Designing a helical minibinder against a DUF3575 protein

The starting design is a 63-residue minibinder that rests its first and third helices against a DUF3575 domain-containing protein from the Bacteroidota/Chlorobiota group.

Target sequence: MKNLILLVCVFAFHFTKAQTKSDITPSANVRLSFLIFPFTPLLTVEVRTIGNLTLQFESNFVNTHGANLKYFINNRMDGHYVFMGIALVDNKLLREDGKTTFLPYAGYGYAHRFGHRRQWTFDSRIGIGPTTNADNNSIYPVIKTGVGYLF

Starting binder: DPDEEFAIKFSQIMLTALYVNMKAKQGDDEAVEEGFERMREIAEGNPILQLIVDMHIEYVESQ

A model of the two together, with the target as the first chain:
């Protein structure tokens, strides 16, 4: 728990400093995604902070919310990326009382730009992580896929 | 462009699915059923979109 919080703080600090020098083009991606297990739709908003780094937030507006830090390996907001993030999930499969579970995760993804102005994005990612506040240590895969539009 | 048409329909289905999620939590069964019908209409003729719609409907009904 403490080490994960510290890691998130360190990444956030780096982005704050870097953002003062950022030139944003492209600057944002709004996606409609789904998580495969359990199946749920997500509205995802991704903004470029500096260079190849983006900050991403998503929610199904009911019981699943997430924040991610993405690093695109070669190009800005395009192609292969690695990511880390955390989700807040209210699901009785994770806790019998149905209270919020923190799901830190990390993984790999790919964003493919298409369309006549390359404004559309197909984004798919897979990750894995432990539960942090359940009685049992569990490992869950995270698979998310969506279509978005670059601004 | 077939890829952009798919992207638009996928987006419409996902927006409707988010609406359905919120209405299901509110217990508004009529709005949920309307949302299901709309998603099926948008997905007509596309097996991938139909699968996505069917999976979401099954999830909502299992809750």
């Amino acid at each position: 728990m403490k080490n994960l919080i510290l890691l998130v703080c360190v990444f956030a600090f780096h982005f704050t400093k870097a953002q003062t020098k950022s030139d944003i083009t492209p600057s944002a991606n709004v996606r409609l995604s789904f998580l495969i297990f359990p199946f749920t739709p997500l509205l995802t908003v991704e903004v470029r902070t500096i260079g190849n780094l983006t900050l991403q937030f998503e929610s199904n507006f009911v019981n699943t919310h997430g924040a991610n830090l993405k690093y695109f390996i070669n190009n800005r907001m395009d192609g292969h990326y690695v990511f880390m993030g955390i989700a807040l999930v209210d699901n009785k499969l994770l806790r019998e009382d149905g209270k919020t579970t923190f799901l830190p995760y990390a993984g790999y993804g790919y964003a493919h730009r298409f369309g006549h102005r390359r404004q559309w994005t197909f984004d798919s990612r897979i990750g894995i992580g432990p539960t942090t506040n359940a009685d049992n240590n569990s490992i869950y895969p995270v698979i998310k896929t969506g279509v978005g539009y670059l601004f | 462009d077939p890829d952009e048409e798919f992207a638009i329909k996928f987006s419409q289905i996902m927006l409707t699915a988010l609406y359905v999620n919120m209405k299901a939590k509110q217990g508004d069964d009529e709005a949920v059923e309307e949302g299901f019908e709309r998603m099926r209409e948008i997905a007509e003729g596309n097996p991938i979109l139909q699968l996505i719609v069917d999976m979401h409907i099954e999830y909502v009904e299992s809750q």

Helix 1 supplies most of the interface. Near its beginning, binder residues D3, E4, A7 and I8 gather around the target's F114 to H116 and W120. Further along, the binder's F10, M14, L15 and L18 cover a greasy stretch that includes target L32, F34, P41 and L42. From helix 3, binder M55, H56 and Y59 surround target F39.

Every structure and outcome here is a computed prediction, with nothing measured in a lab. Each mutant carries substitutions in the binder and is compared with the current lead, the best design up to that point.

What happens with E4→T + L18→F + N21→L, all in helix 1? The mutant ranks lower than the start. T4 still touches target W120 but loses glutamate's contact with target G115 and its hydrogen bond to the H116 backbone. F18 adds target L43, while L21 lets go of target V62. The losses may outweigh the extra packing, though no single substitution can be blamed.

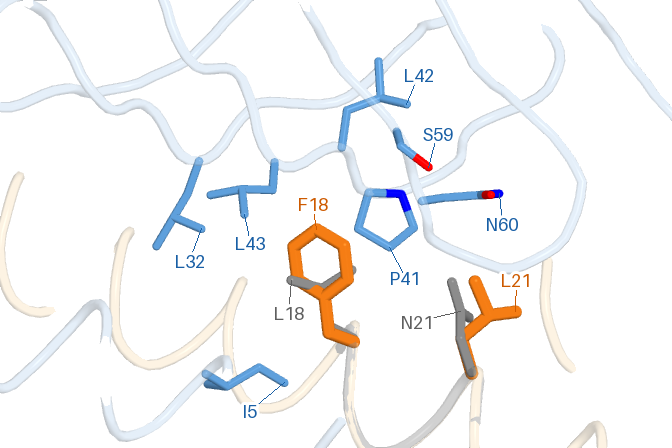
L18→F and N21→L near target P41, L42, L43 and N60, with old side chains in gray overlaid on the new pose, new ones in orange and target residues in blue. In every panel, a dashed line is a polar contact in that particular model; the discussion ignores those that don't recur across predictions.

How does F10→L + M14→Y + Y59→A fare? It comes out behind, and the prediction cannot place it reliably. In the start, F10 and M14 both lie against target F34, and Y59 against target F39. Removing aromatic rings while forcing another into a flexible methionine's place plausibly spoils that fit.

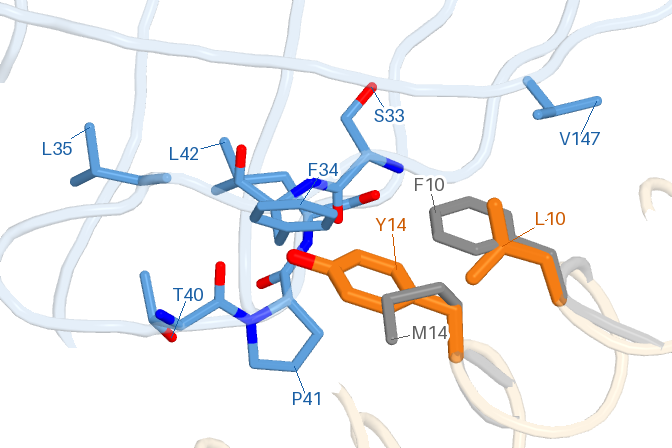
M14→Y and F10→L on the earlier pose, near target F34, P41 and V147.

Does shortening an acidic side chain with E4→D matter? Yes, it is predicted to be deleterious. D4 hydrogen bonds to target Q119 and W120, replacing glutamate's packing and its bond to the target's H116 backbone. Binder D1 picks up a bond to H116, apparently without compensating. Since the charge is unchanged, reach seems to count here.

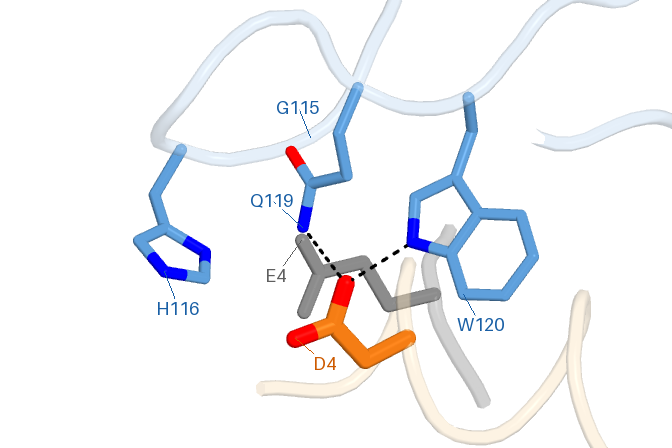
E4→D beside target G115, H116, Q119 and W120.

What about H56→F, in helix 3? This mutant ranks higher and becomes the current lead. Phenylalanine touches target F39 and P41, just as histidine does, and a less polar ring may suit those nonpolar neighbors better. Elsewhere, binder E4 gains a hydrogen bond to target Q119, and binder L15 slips off target L32.

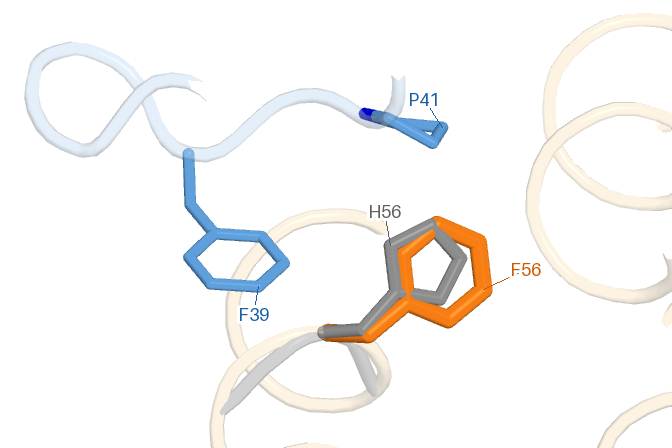
H56→F with target F39 and P41, the old binder overlaid on the new pose.

And if that position changes again, in T16→I + F56→N? The pair scores above the current lead, and both substitutions are carried forward. Position 16 has no consistent target contact before or after. The smaller N56 keeps target F39 but releases P41, while binder Y59 now reaches target T40 and P41 and hydrogen bonds to N60. Asparagine may be making room for the tyrosine, although I16 could contribute indirectly.

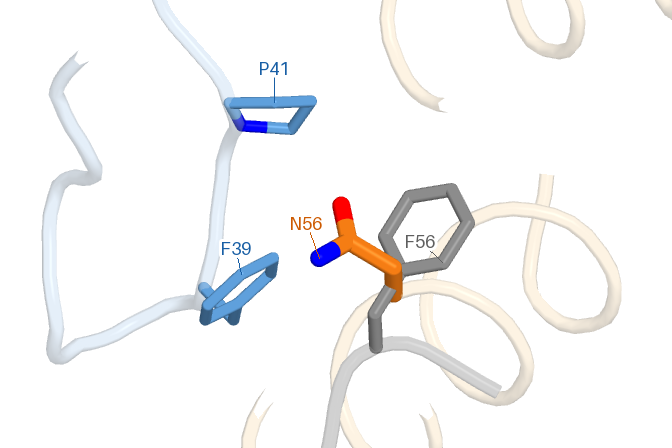
F56→N next to target F39 and P41.

What does D3→L + I8→M + F10→I do to helix 1? It is predicted to bind much worse, with no dependable bound arrangement. In the current lead, D3 touches target F114, I8 touches target W120, and F10 spans target L32, F34 and V147. All the replacements are hydrophobic, which suggests that greasiness needs a matching shape on this surface.

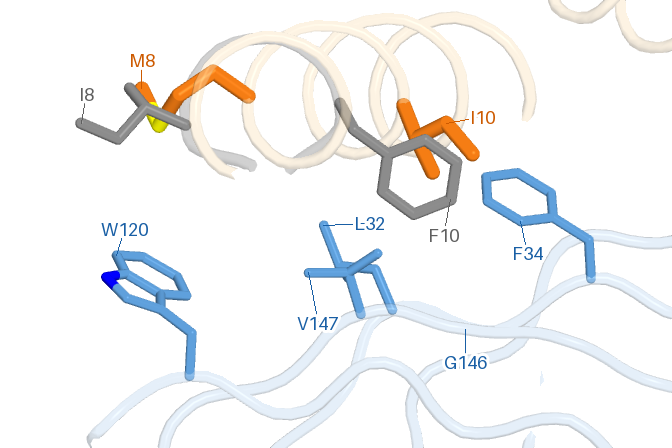
F10→I and I8→M among target L32, F34, W120 and V147.

Where does F10→Q + Q63→E land? Far below the current lead, and its position on the target becomes uncertain. Glutamine puts a polar amide where F10 covers hydrophobic side chains, a likely cost. The other substitution adds charge to a terminal residue that hydrogen bonds to target N63, so it may share the blame.

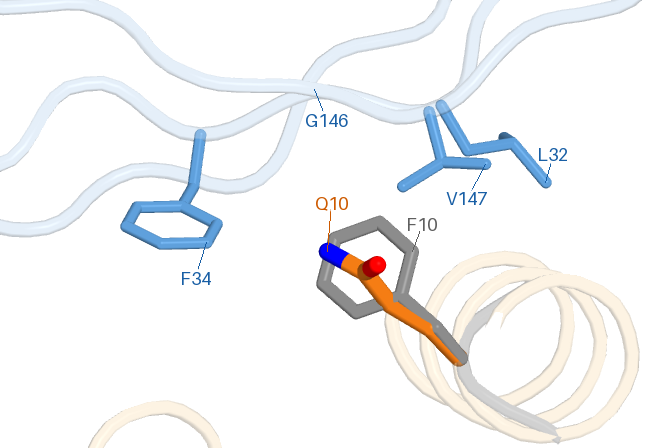
F10→Q on the earlier pose, facing target L32, F34 and V147.

Suppose rings go into both helices, with M14→H + M55→F + N56→F? The mutant ranks far lower and finds no convincing place to dock. Histidine brings polarity to the spot where M14 meets target L32, F34 and P41, and adjacent phenylalanines might crowd target F39, which M55 and N56 both touch. These possibilities cannot be separated here.

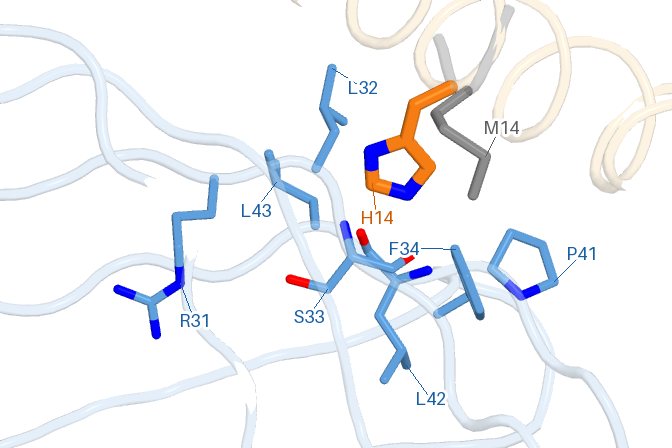
M14→H set onto the earlier pose, by target L32, F34 and P41.

How about changing charges with E4→R + Y59→E? That is predicted to be strongly deleterious, leaving the binding mode unresolved. Arginine reverses the charge on the side chain that bonds to the target's H116 backbone. Glutamate at 59 removes a ring lying against target F39, T40 and P41, in a residue that also hydrogen bonds to target N60 and N63. Both ends of the interface probably suffer.

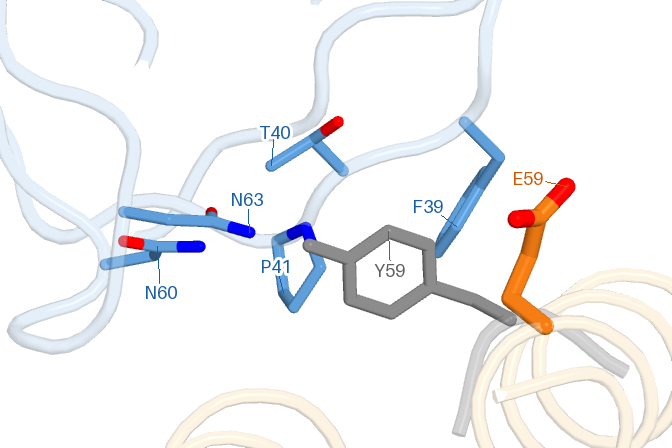
Y59→E on the earlier pose, with target F39, T40, P41, N60 and N63.

What is the effect of E4→P alone? It comes out far behind in the prediction, with no trustworthy placement. Proline's side chain cannot reproduce glutamate's hydrogen bond to the target's H116 backbone. Its rigid ring may also reshape the beginning of helix 1, where E4 nestles against target G115 and W120.

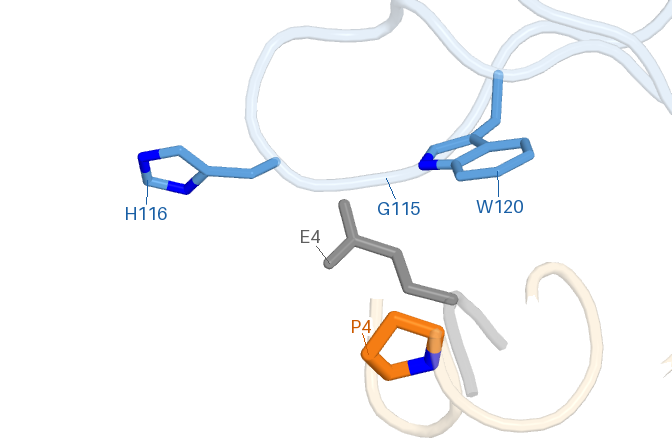
E4→P overlaid on the earlier pose, near target G115, H116 and W120.

How does I8→A + I52→M compare? It scores below the current lead. M52 reaches target F34, whereas I52 has no persistent contact in that lead, but A8 only grazes target W120. Binder Y59 also loses its hydrogen bonds to target N60 and N63, as does binder Q63 to target N63. The added packing, including some on target P41, seems too little to repay this.

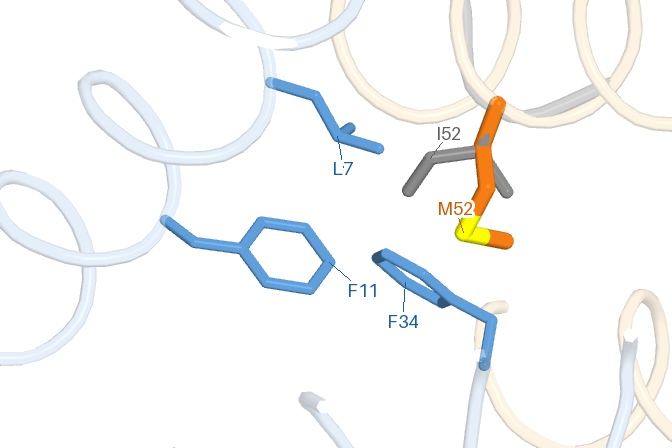
I52→M near target L7, F11 and F34, the old binder overlaid on the new pose.

What does extra bulk do in A7→I? The mutant is predicted to bind far worse. I7 keeps alanine's partners, target F114 and W120, and adds V147. However, binder D3 leaves target F114, and binder E4 loses both target G115 and the H116 backbone bond. Alanine's small size probably lets the helix sit close enough for its neighbors to engage.

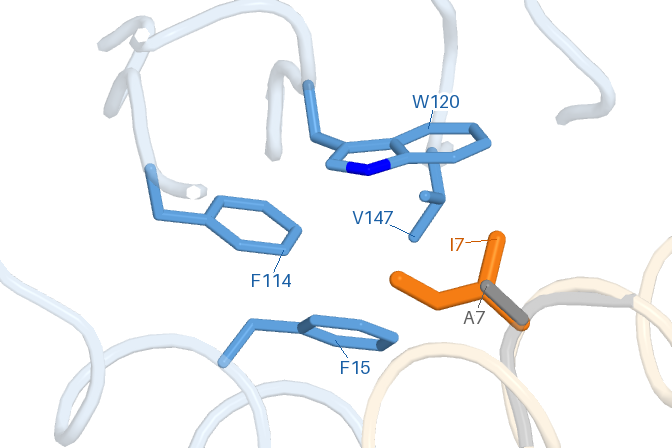
A7→I among target F114, W120 and V147, the old binder overlaid on the new pose.

What if phenylalanine returns, in P2→D + N56→F? This ranks lower. Neither residue at position 2 holds a steady contact. F56 regains target P41, while binder Y59 gives up target T40, P41 and the bond to N60. This mirrors the earlier shift and supports the idea that positions 56 and 59 compete for space, though D2 may also matter.

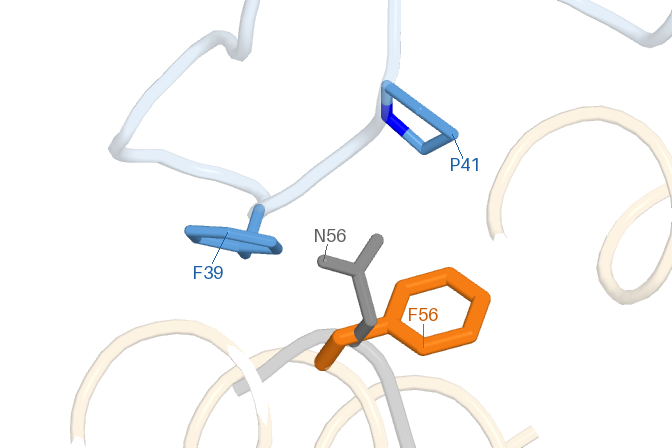
N56→F alongside target F39 and P41.

What comes of a pair of leucines, E4→L + S11→L? The prediction puts it far behind and settles on no clear complex. Leucine's side chain cannot make E4's hydrogen bond to the target's H116 backbone. S11 only brushes target L32 and W120, and whether leucine fits there is hard to tell with position 4 changed too.

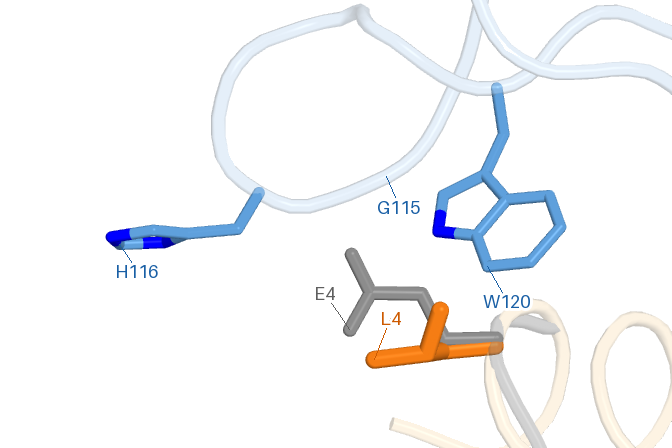
E4→L placed on the earlier pose, beside target G115, H116 and W120.

Does L15→V make a difference? It is predicted to be about neutral, so the current lead keeps L15. Both side chains rest against target L32, suggesting that a smaller hydrophobic residue is enough for this contact.

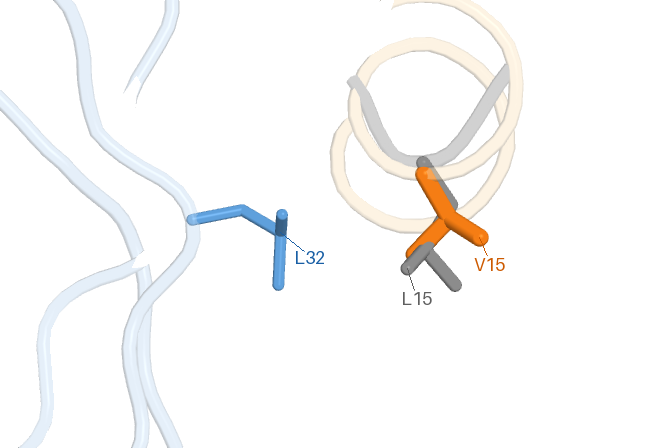
L15→V next to target L32.

How does I8→R + S11→V + M22→V turn out? It comes out ahead in the prediction and becomes the current lead. R8 preserves the contact with target W120, as arginine's long side chain often can against an aromatic ring. V11 settles onto target L32, which serine only skims, while V22 trades methionine's packing on target F61 for glancing contact with F61 and V62. Better hydrophobic coverage at 11 is a plausible explanation, but the substitutions are only tested together.

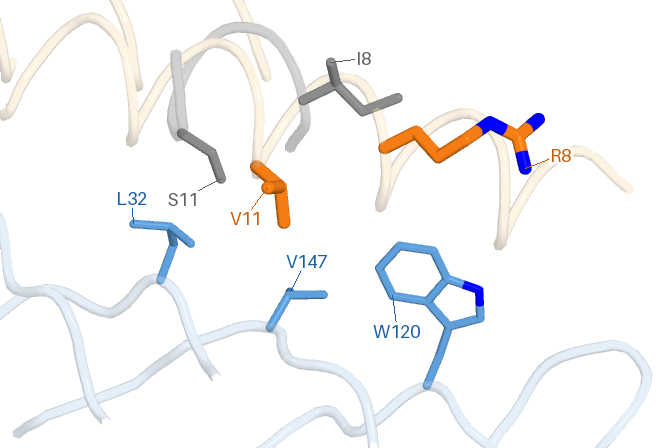
S11→V and I8→R with target L32, W120 and V147.

What follows from A7→I + L18→S? The mutant scores far below the new lead and cannot be positioned with confidence. Isoleucine at 7, facing target F114 and W120, has already ranked poorly alone. Small, polar serine probably adds to the cost by giving up leucine's coverage of target P41, L42, L43 and N60.

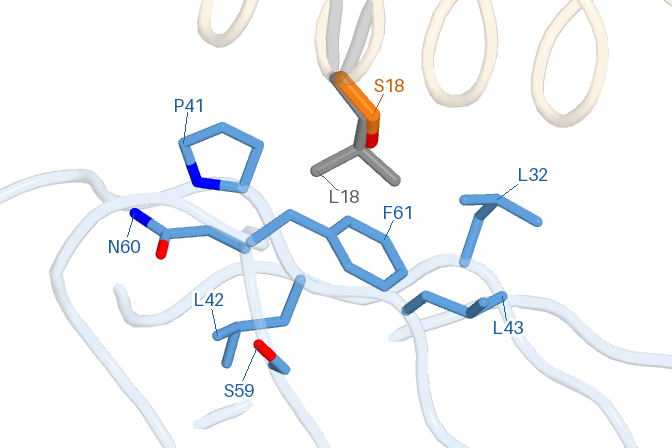
L18→S on the earlier pose, near target P41, L42, L43 and N60.

And larger residues in that region, L18→Y + V22→F? They are predicted to be strongly deleterious. Y18 adds target L32 and F61, drops N60, and hydrogen bonds to the backbone of target L42 and L43, while F22 finds no lasting partner. Meanwhile binder Y59 loses target T40, and both it and binder Q63 lose their bonds to target N63. The added bulk may disturb helix 3, but the contacts do not fully explain so large a fall.

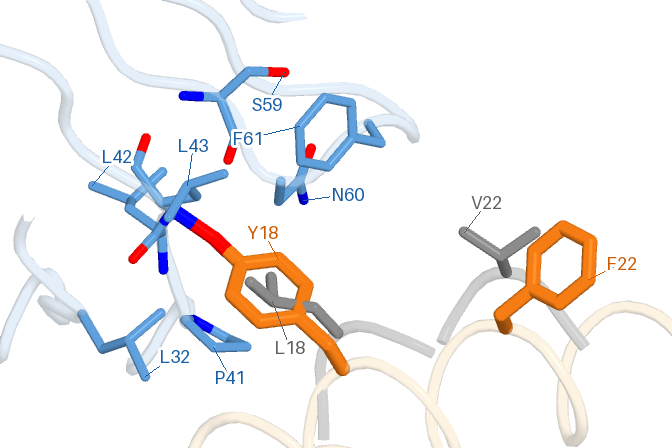
L18→Y and V22→F near target L32, P41, L42, L43 and F61.

The best design overall therefore carries I8→R + S11→V + T16→I + M22→V + H56→N. It ranks far higher than the start, and its interface is predicted with confidence.

Final binder: DPDEEFARKFVQIMLIALYVNVKAKQGDDEAVEEGFERMREIAEGNPILQLIVDMNIEYVESQ

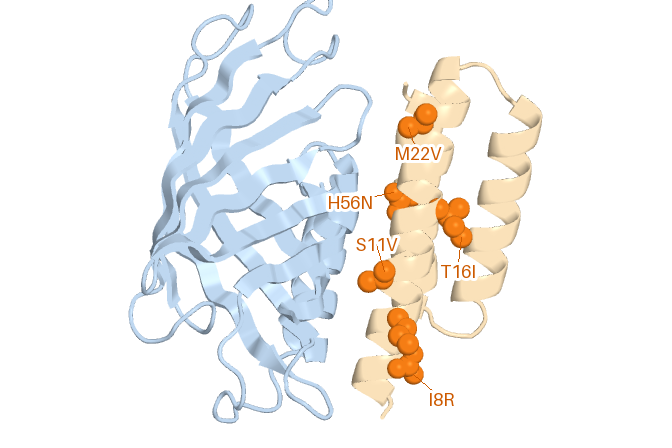
The whole final complex, with the target in pale blue, the binder in pale orange and side chains that differ from the start as orange spheres.

So what does this target want? At the beginning of binder helix 1, the predictions favor glutamate at 4, which reaches the target's H116 backbone, and a small alanine at 7 against target F114 and W120. These preferences have the most direct support, since single substitutions at either position rank lower. Position 8 appears to need enough length to lie against target W120, as isoleucine and arginine do.

In the middle, they favor a fitted hydrophobic face of binder F10, V11, M14 and L18 over target L32, F34 and P41 to L43, with leucine or valine at 15. On helix 3, they favor M55 and a modest N56 against target F39, leaving Y59 free to pack and hydrogen bond around target P41, N60 and N63. Most of this is inferred from combined substitutions. The final model also puts binder F6, I48, L51 and I52 against the target's N-terminal helix, although those contacts are largely untested.

The changes to avoid, by these predictions, are replacing E4, adding bulk at 7, putting polar side chains at 10, 14 or 18, and removing the ring at 59. A larger side chain that gains local contacts can still rank lower when hydrogen bonds elsewhere in the interface are lost.